Nanobody design against an ester cyclase

Target, an ester cyclase from Tabrizicola sp. TH137: MRIFYETFNQNDPNLLDQIIAEDWVHIPAGQGEEPGREGFKKMIPGFAATFADGNLVIEDIVQEGNKVAVRSTYTAKQIGPFAGFPAKGREFTIMTIDIHEFNEEGMVQTTWHLEDWLGGLFQMGAFEQ

Starting nanobody, numbered sequentially rather than by an antibody scheme: QVQLVESGGGLVQAGGTLKLSCAASGSISSLNTMAWYRQAPGKQRELVASINIEDIIIYADSVKGRFTISKDNAENTLYLRMNSLKPEDTAVYYCKAGLVISSKLYGYWGQGTQVTVSS

Backbone model:
């Protein structure tokens, strides 16, 4: 699973070709995300333009059968608009959780994911007057 | 171009042990997922075990705890150690590899090796 998270840390969408299936399903899909691996790869440059100095660190990995749950910590600085809120240049740290389901080819076929973006938005100052 | 060669099959008594090998050769940039499949007479081919580029291992329920998959990246070789063999394990065992060549992932199959477990 390290390759999936290095994609974000290195801002290298092509790393996903090694670990996720072409018809991979992202649940939920991001706003404006096109389906499949190639659709997700298109989102990565926008993510890098929004968040500087992003560092995604794996904290815990749990495997059962063909499913792998990963708990991670994401730290970054908001430098672009996010969720309708302007950047105030603040650092934030949030927890993320992903559940990856592998197919018989050892590629991730489905990922369910959740990020503490509400906590992140508070840290970014989104709700301050 | 890319060839997978299985070896190590044979006849063994129930309760016995065998070790299968699958060597990859040809024009390969790197290995991705490697797997063992098996097909008994009159049955569909089924996954036995797989190991991916990140060493995530998946076993079929029927072999879990008895079989061990491993790989040697330096030799481009996949192994399957089969312990506590049962007559139900009798099948042709196939190696499958996902190989990265020129940034594309390709799937290749070996010719198979017969495993026969006598009661």
């Amino acid at each position: 699973m390290r390759i999936f998270y290095e994609t974000f840390n290195q801002n290298d969408p092509n790393l996903l070709d090694q670990i996720i299936a072409e018809d991979w399903v992202h649940i939920p899909a991001g706003q404006g995300e096109e389906p499949g691996r190639e659709g997700f790869k298109k989102m990565i440059p926008g993510f890098a333009a929004t968040f500087a100095d992003g560092n995604l660190v794996i904290e815990d990995i749990v495997q059962e059968g063909n499913k792998v749950a990963v708990r991670s910590t994401y730290t970054a600085k908001q430098i672009g608009p996010f969720a309708g809120f302007p950047a105030k240049g603040r650092e934030f740290t949030i927890m993320t959780i992903d559940i990856h389901e592998f197919n018989e080819e050892g590629m991730v076929q489905t990922t369910w994911h959740l990020e503490d973006w509400l906590g992140g938005l508070f840290q970014m100052g989104a709700f301050e007057q | 171009q890319v060839q997978l060669v299985e070896s190590g099959g044979g006849l063994v008594q129930a309760g016995g042990t065998l070790k299968l090998s699958c060597a990859a050769s040809g024009s390969i940039s790197s290995l991705n997922t490697m797997a063992w499949y098996r097909q008994a007479p009159g049955k569909q081919r089924e996954l036995v075990a797989s190991i991916n580029i990140e060493d995530i291992i998946i076993y079929a329920d029927s072999v879990k705890g008895r079989f061990t998959i491993s790989k040697d990246n330096a030799e481009n070789t996949l192994y399957l150690r089969m312990n506590s063999l049962k007559p139900e394990d009798t099948a042709v065992y196939y190696c499958k590899a996902g190989l990265v060549i020129s940034s594309k992932l390709y799937g290749y199959w070996g010719q198979g090796t017969q495993v026969t477990v006598s009661s």

All structures and outcomes below reflect a model's prediction of the interface, and none was measured at the bench.

1. S102G was assessed, and the predicted verdict was a gain. Neither serine nor glycine at this CDR3 position made a steady contact with the target, but the binder's Val100 began to pack against target Asp17. Glycine allows backbone angles that other residues disfavor, which may have let the loop settle closer. The variant became the current lead.

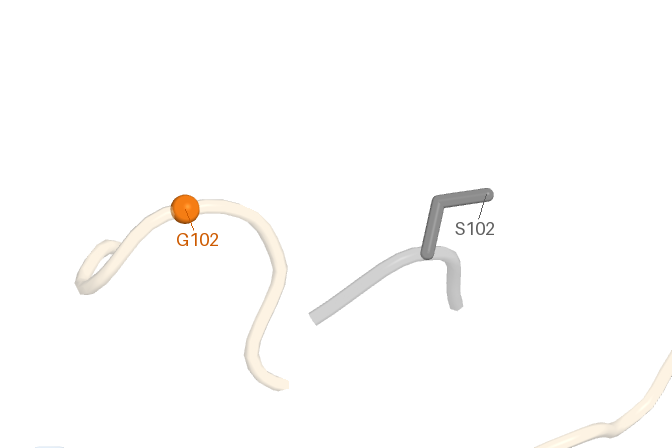
S102G, with the old binder overlaid on the new pose and no target residue near enough to draw; close-ups show old side chains in gray, new ones in orange and target residues in blue. The close-ups each come from a single predicted structure, whose polar contacts are dashed; the text counts only contacts that most of the models share.

2. Given T33V, the model expected greatly diminished binding. Thr33, in CDR1, had hydrogen-bonded to the backbone of target Glu105 and packed against Glu105 and Gly106. With valine, no reliable complex emerged. Valine has nearly the shape of threonine but a methyl in place of the hydroxyl, so the loss pointed to the hydrogen bond.

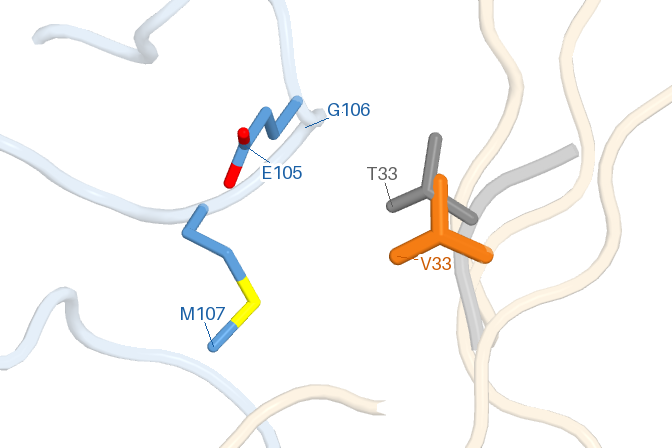
T33V beside target Glu105, Gly106 and Met107.

3. The binder was altered by I56T, and its predicted grip loosened sharply. Ile56, in CDR2, had rested on Val68 and Phe102, two hydrophobic residues in the target's strands. The variant could not be placed with confidence. Threonine is smaller and more polar, and probably covered this greasy patch poorly.

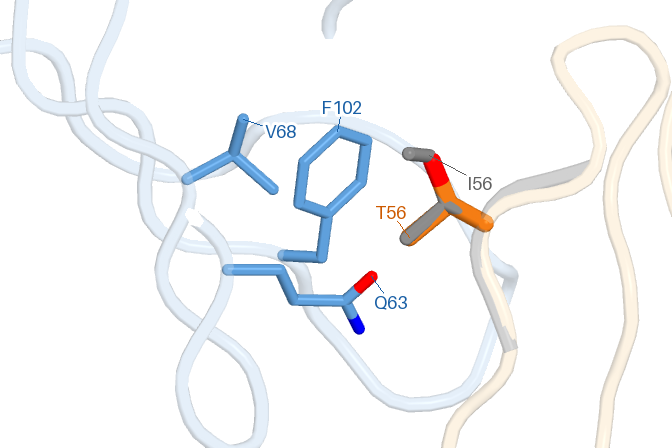
I56T overlaid on the earlier pose, with target Gln63, Val68 and Phe102.

4. With S103P, the target was predicted to be held far more weakly. The backbone of Ser103, in CDR3, had formed a hydrogen bond with target Arg37, and the variant had no dependable binding geometry. Proline restricts the backbone, so it may have disturbed a local conformation that serine accommodated.

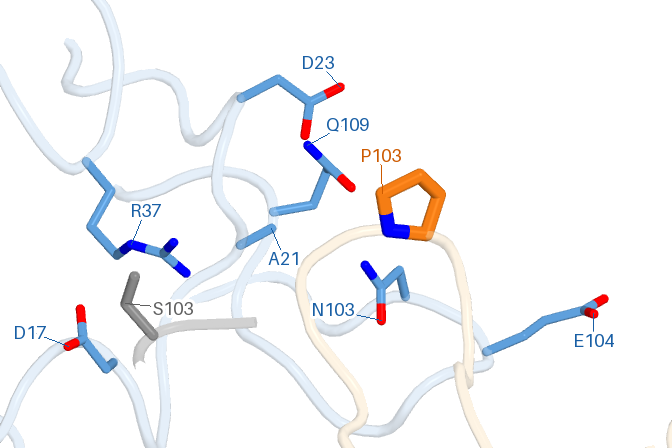
S103P overlaid on the earlier pose, with target residues including Asp17, Asp23 and Arg37.

5. Per the model, T33K probably impaired recognition severely. Threonine's bond to the target's Glu105 backbone gave way to an unresolved interface. A positive charge might have seemed suited to target Glu104 and Glu105, but a long, charged side chain was perhaps a poor substitute for a neutral group bonding to the main chain.

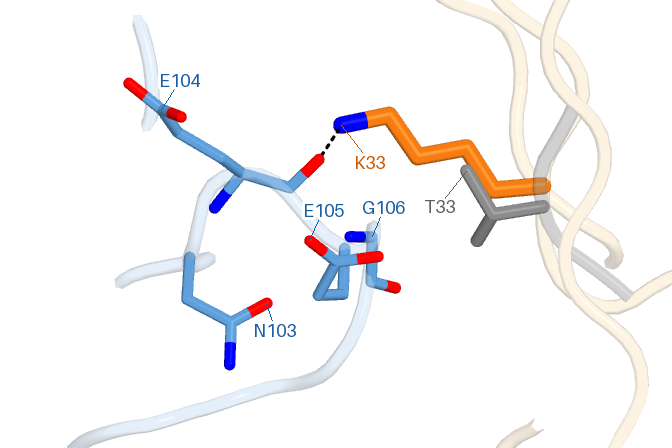
T33K beside target Asn103, Glu104, Glu105 and Gly106.

6. V100P+S103I was evaluated, and the predicted verdict was a large loss. In the current lead, Val100 packed on target Asp17 and the Ser103 backbone bonded to target Arg37. The model found no convincing arrangement for the double variant. Either a rigid proline or a bulky, branched isoleucine could have reshaped CDR3, and their effects could not be separated.

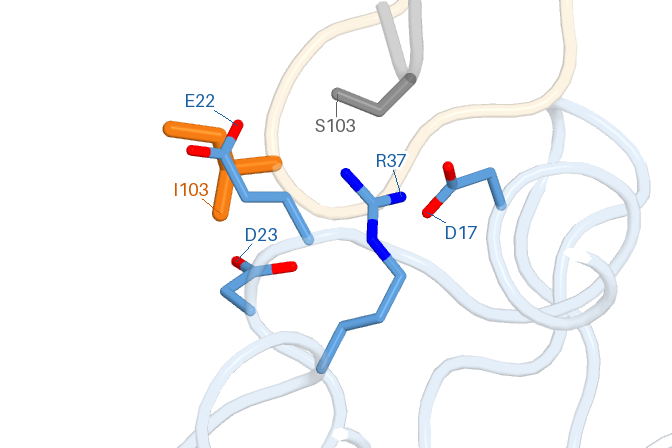
S103I overlaid on the earlier pose, with target Asp17, Glu22, Asp23 and Arg37.

7. Given T33G+K104S, the expected binding was much diminished. Glycine removed the side chain that had bonded to and packed against the target loop at Glu105, whereas the binder's Lys104, in CDR3, had made no steady contact. The placement of the binder became uncertain. Earlier losses at position 33 made T33G the likelier cause, although K104S was never tested alone.

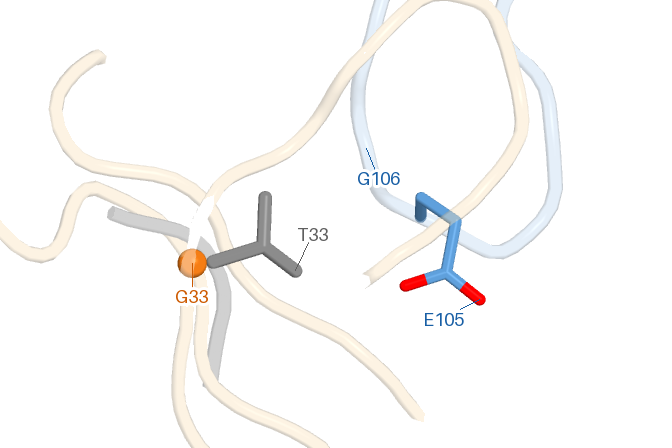
T33G overlaid on the earlier pose, with target Glu105 and Gly106.

8. N52F+I57L changed two CDR2 residues and greatly loosened the modelled grip. Asn52 had packed on target Gly106 and hydrogen-bonded to its backbone, while Ile57 had bonded through its own backbone to target Gln63. No trustworthy complex remained. Phenylalanine cannot replace an amide's hydrogen bond, whereas leucine could in principle keep a backbone contact. That made N52F the more plausible cause without isolating it.

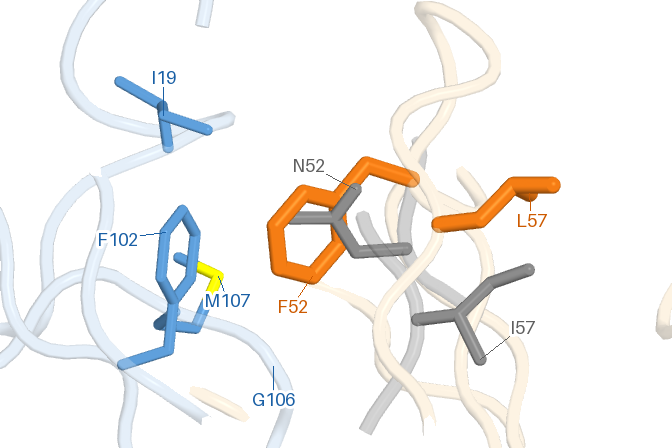
N52F+I57L with target Ile19, Phe102, Gly106 and Met107.

9. Had S50P+I58V been adopted, the target would have been held far more weakly, by prediction. Both positions lay in CDR2, where Ser50 had no steady target contact and Ile58 packed against target Asn66. The variant was not reliably docked. Proline may have distorted the strand entering the loop, or the shorter valine may have weakened the packing.

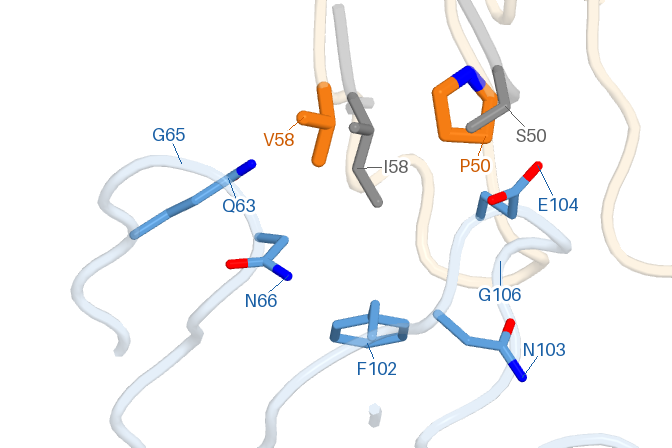
S50P+I58V with target residues including Gln63, Asn66 and Phe102.

10. According to the model, E54V probably did serious harm to recognition. Glu54, in CDR2, had packed against target Met1, Arg2 and Ile3 and hydrogen-bonded to the backbone of all three. Valine left the interface undefined. The first turn of a helix exposes backbone NH groups, and the glutamate appeared to cap these with its carboxylate, which a hydrocarbon cannot do.

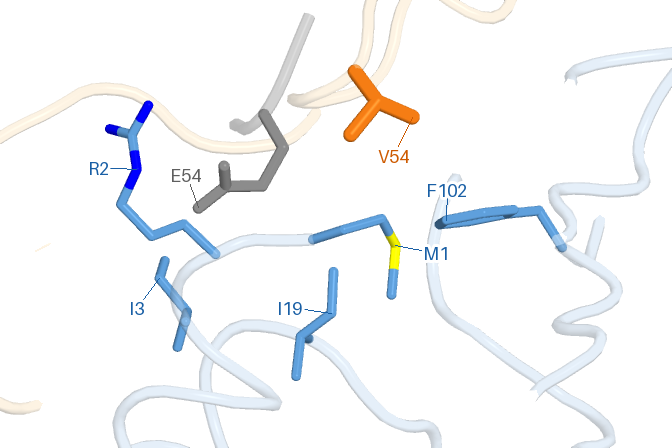
E54V beside target Met1, Arg2, Ile3, Ile19 and Phe102.

11. T33I was assessed, with a large loss as the computed verdict. Isoleucine kept threonine's branching and added nonpolar surface, but it could not hydrogen-bond to the backbone of target Glu105. As with valine, no credible complex formed, suggesting that extra packing surface could not make up for the polar contact.

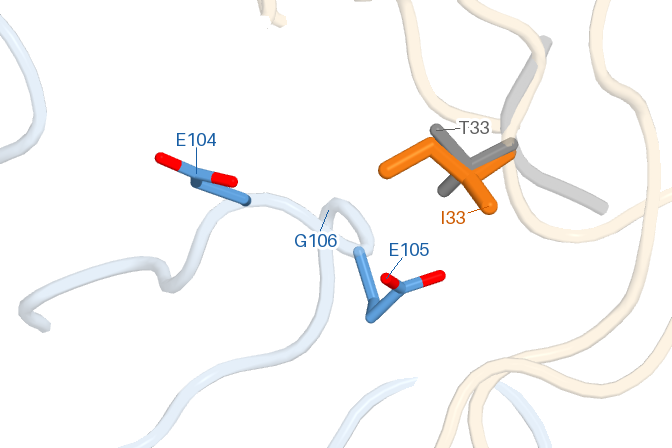
T33I overlaid on the earlier pose, with target Glu104, Glu105 and Gly106.

12. Given E54I, the model again expected much weaker binding. The glutamate's bonds to the first three target residues were no longer possible, and the binder had no well-defined position. Target Met1 and Ile3 have hydrophobic side chains, but the result suggested that their backbone was what mattered here.

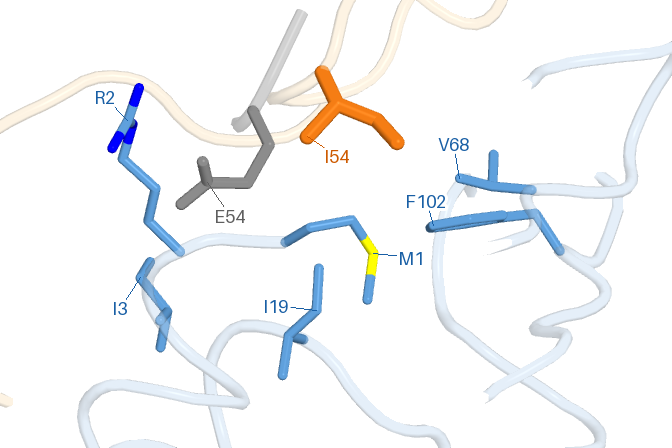
E54I with target residues including Met1, Arg2 and Ile3.

13. The binder was altered by S103D, and its predicted hold slackened greatly. Serine's backbone bond to target Arg37 was not replaced by any confidently modelled contact, even though aspartate can pair with arginine. The contacts did not explain this, since the original bond had not used the serine side chain. As with proline, the substitution may have upset the loop's local shape.

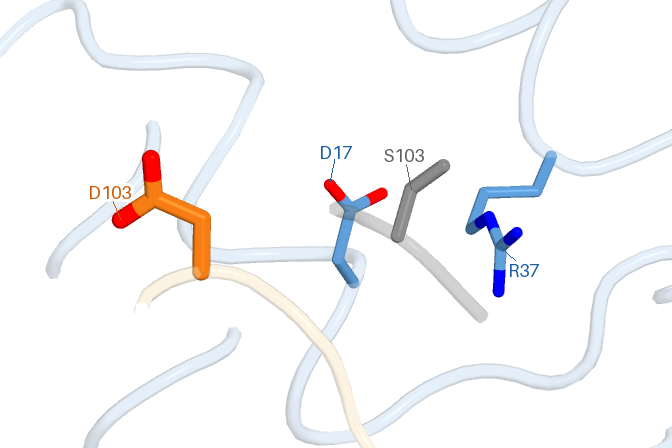
S103D overlaid on the earlier pose, with target Asp17 and Arg37.

14. With E54D+S103Q, the target was expected to be held much more weakly. The pair changed both the cap on target Met1 to Ile3 and the residue whose backbone met target Arg37, and it yielded no reliable complex. Aspartate kept the charge but, one methylene shorter, may have fallen short of the helix. Position 103 had also proved sensitive, so neither substitution could be singled out.

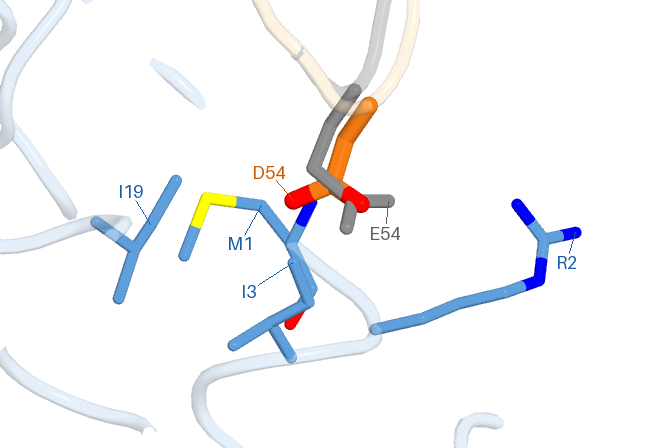
E54D beside target Met1, Arg2, Ile3 and Ile19.

15. Per the model, E54W probably impaired recognition badly. Tryptophan offered a large ring but no carboxylate to accept hydrogen bonds from the backbone of target Met1 to Ile3, and the docking became uncertain. Small, medium and large hydrophobic residues had now all fared poorly here, consistent with a need for the cap.

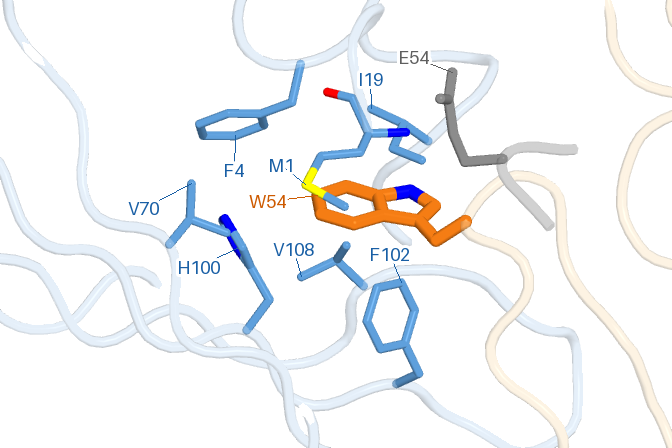
E54W with target residues including Met1, Phe4, Ile19 and Phe102.

16. I56Q+L105F was evaluated, and the predicted verdict was a heavy loss. Ile56 had packed on target Val68 and Phe102, and the binder's Leu105, in CDR3, on target Glu105. The variant's interface could not be resolved. A polar glutamine on the hydrophobic patch echoed I56T, though the bulkier phenylalanine may also have contributed.

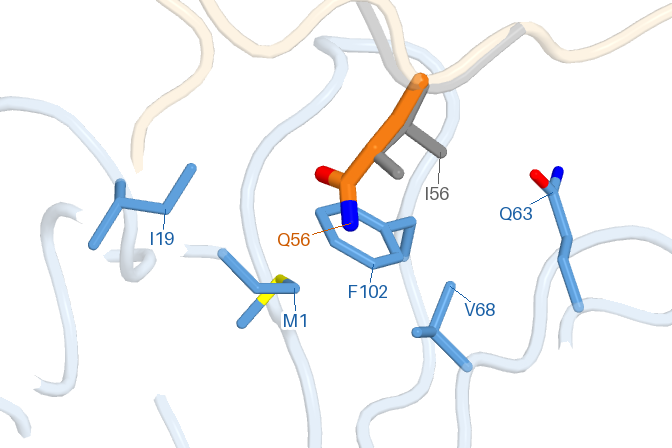
I56Q overlaid on the earlier pose, with target residues including Gln63, Val68 and Phe102.

17. Given L31F+L99Q, the model expected greatly improved binding. Neither position 31 in CDR1 nor position 99 in CDR3 made a steady target contact before or after. Elsewhere, the binder's Asn52 stopped packing on target Gly106, and its Ile53 on target Ile3, so the contacts did not account for the gain. The pair may have stabilized the loops in their bound shapes, but neither substitution was isolated. Both were carried forward in the current lead.

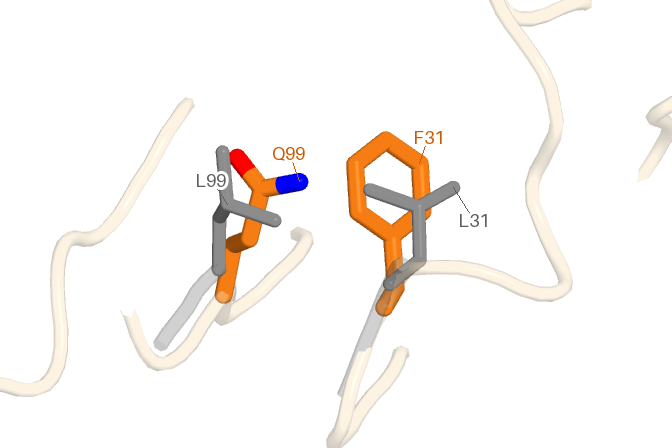
L31F+L99Q, with no target residue near enough to draw.

18. The binder was altered by T33Q, which tightened its predicted grip. Glutamine kept the packing on target Glu105 and Gly106 but moved the hydrogen bond from the backbone of Glu105 to that of Glu104. The binder's Asn52 regained its packing on Gly106, while its Ile58 and Leu105 lost packing on target Phe102 and Met107, respectively. Unlike valine, isoleucine, glycine and lysine, glutamine shares threonine's neutral, hydrogen-bonding character, which probably suited this loop, although it alone was tested alongside L31F+L99Q. The substitution was kept.

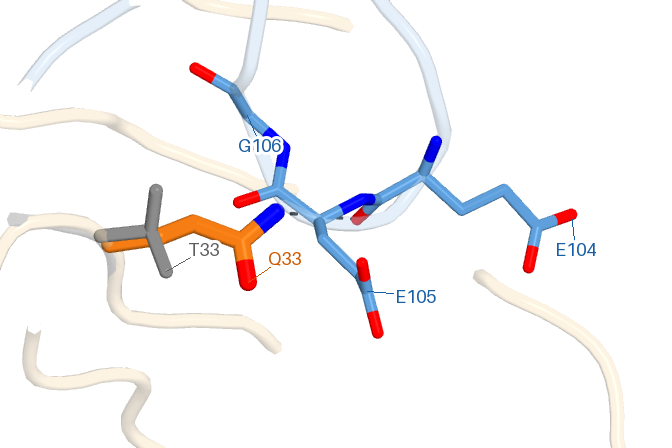
T33Q beside target Glu104, Glu105 and Gly106.

The best design overall carried L31F+T33Q+L99Q+S102G. It was predicted to bind far better than the starting nanobody, and its interface was modelled with confidence.

Final sequence: QVQLVESGGGLVQAGGTLKLSCAASGSISSFNQMAWYRQAPGKQRELVASINIEDIIIYADSVKGRFTISKDNAENTLYLRMNSLKPEDTAVYYCKAGQVIGSKLYGYWGQGTQVTVSS

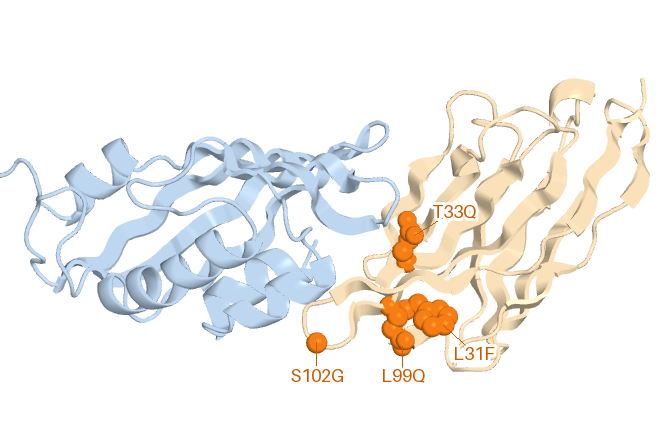
The whole final complex, with the target in pale blue, the binder in pale orange and side chains that differ from the start as orange spheres.

Against this target, the predictions favored polar side chains that met exposed backbone, together with one hydrophobic anchor. Binder position 54 called for glutamate to cap target Met1 to Ile3, and position 56 for a nonpolar residue such as isoleucine on target Val68 and Phe102. Position 33 called for a neutral hydrogen-bonding side chain, glutamine or threonine, at the target's Glu104 to Gly106 loop. The binder's Asn52 and Tyr37 also bonded to that loop, though neither was tested alone. Serine was favored at position 103, where the binder's backbone met target Arg37.

The predictions disfavored hydrophobic residues at binder positions 33 and 54, polar ones at 56, and the charged replacements T33K and S103D, despite opposite charges nearby on the target. Every variant that introduced proline also fared poorly, although only S103P was isolated. Away from direct contacts, the model favored Gly102 and the pair Phe31 and Gln99 in the binder, possibly because they helped its loops present the contacting residues.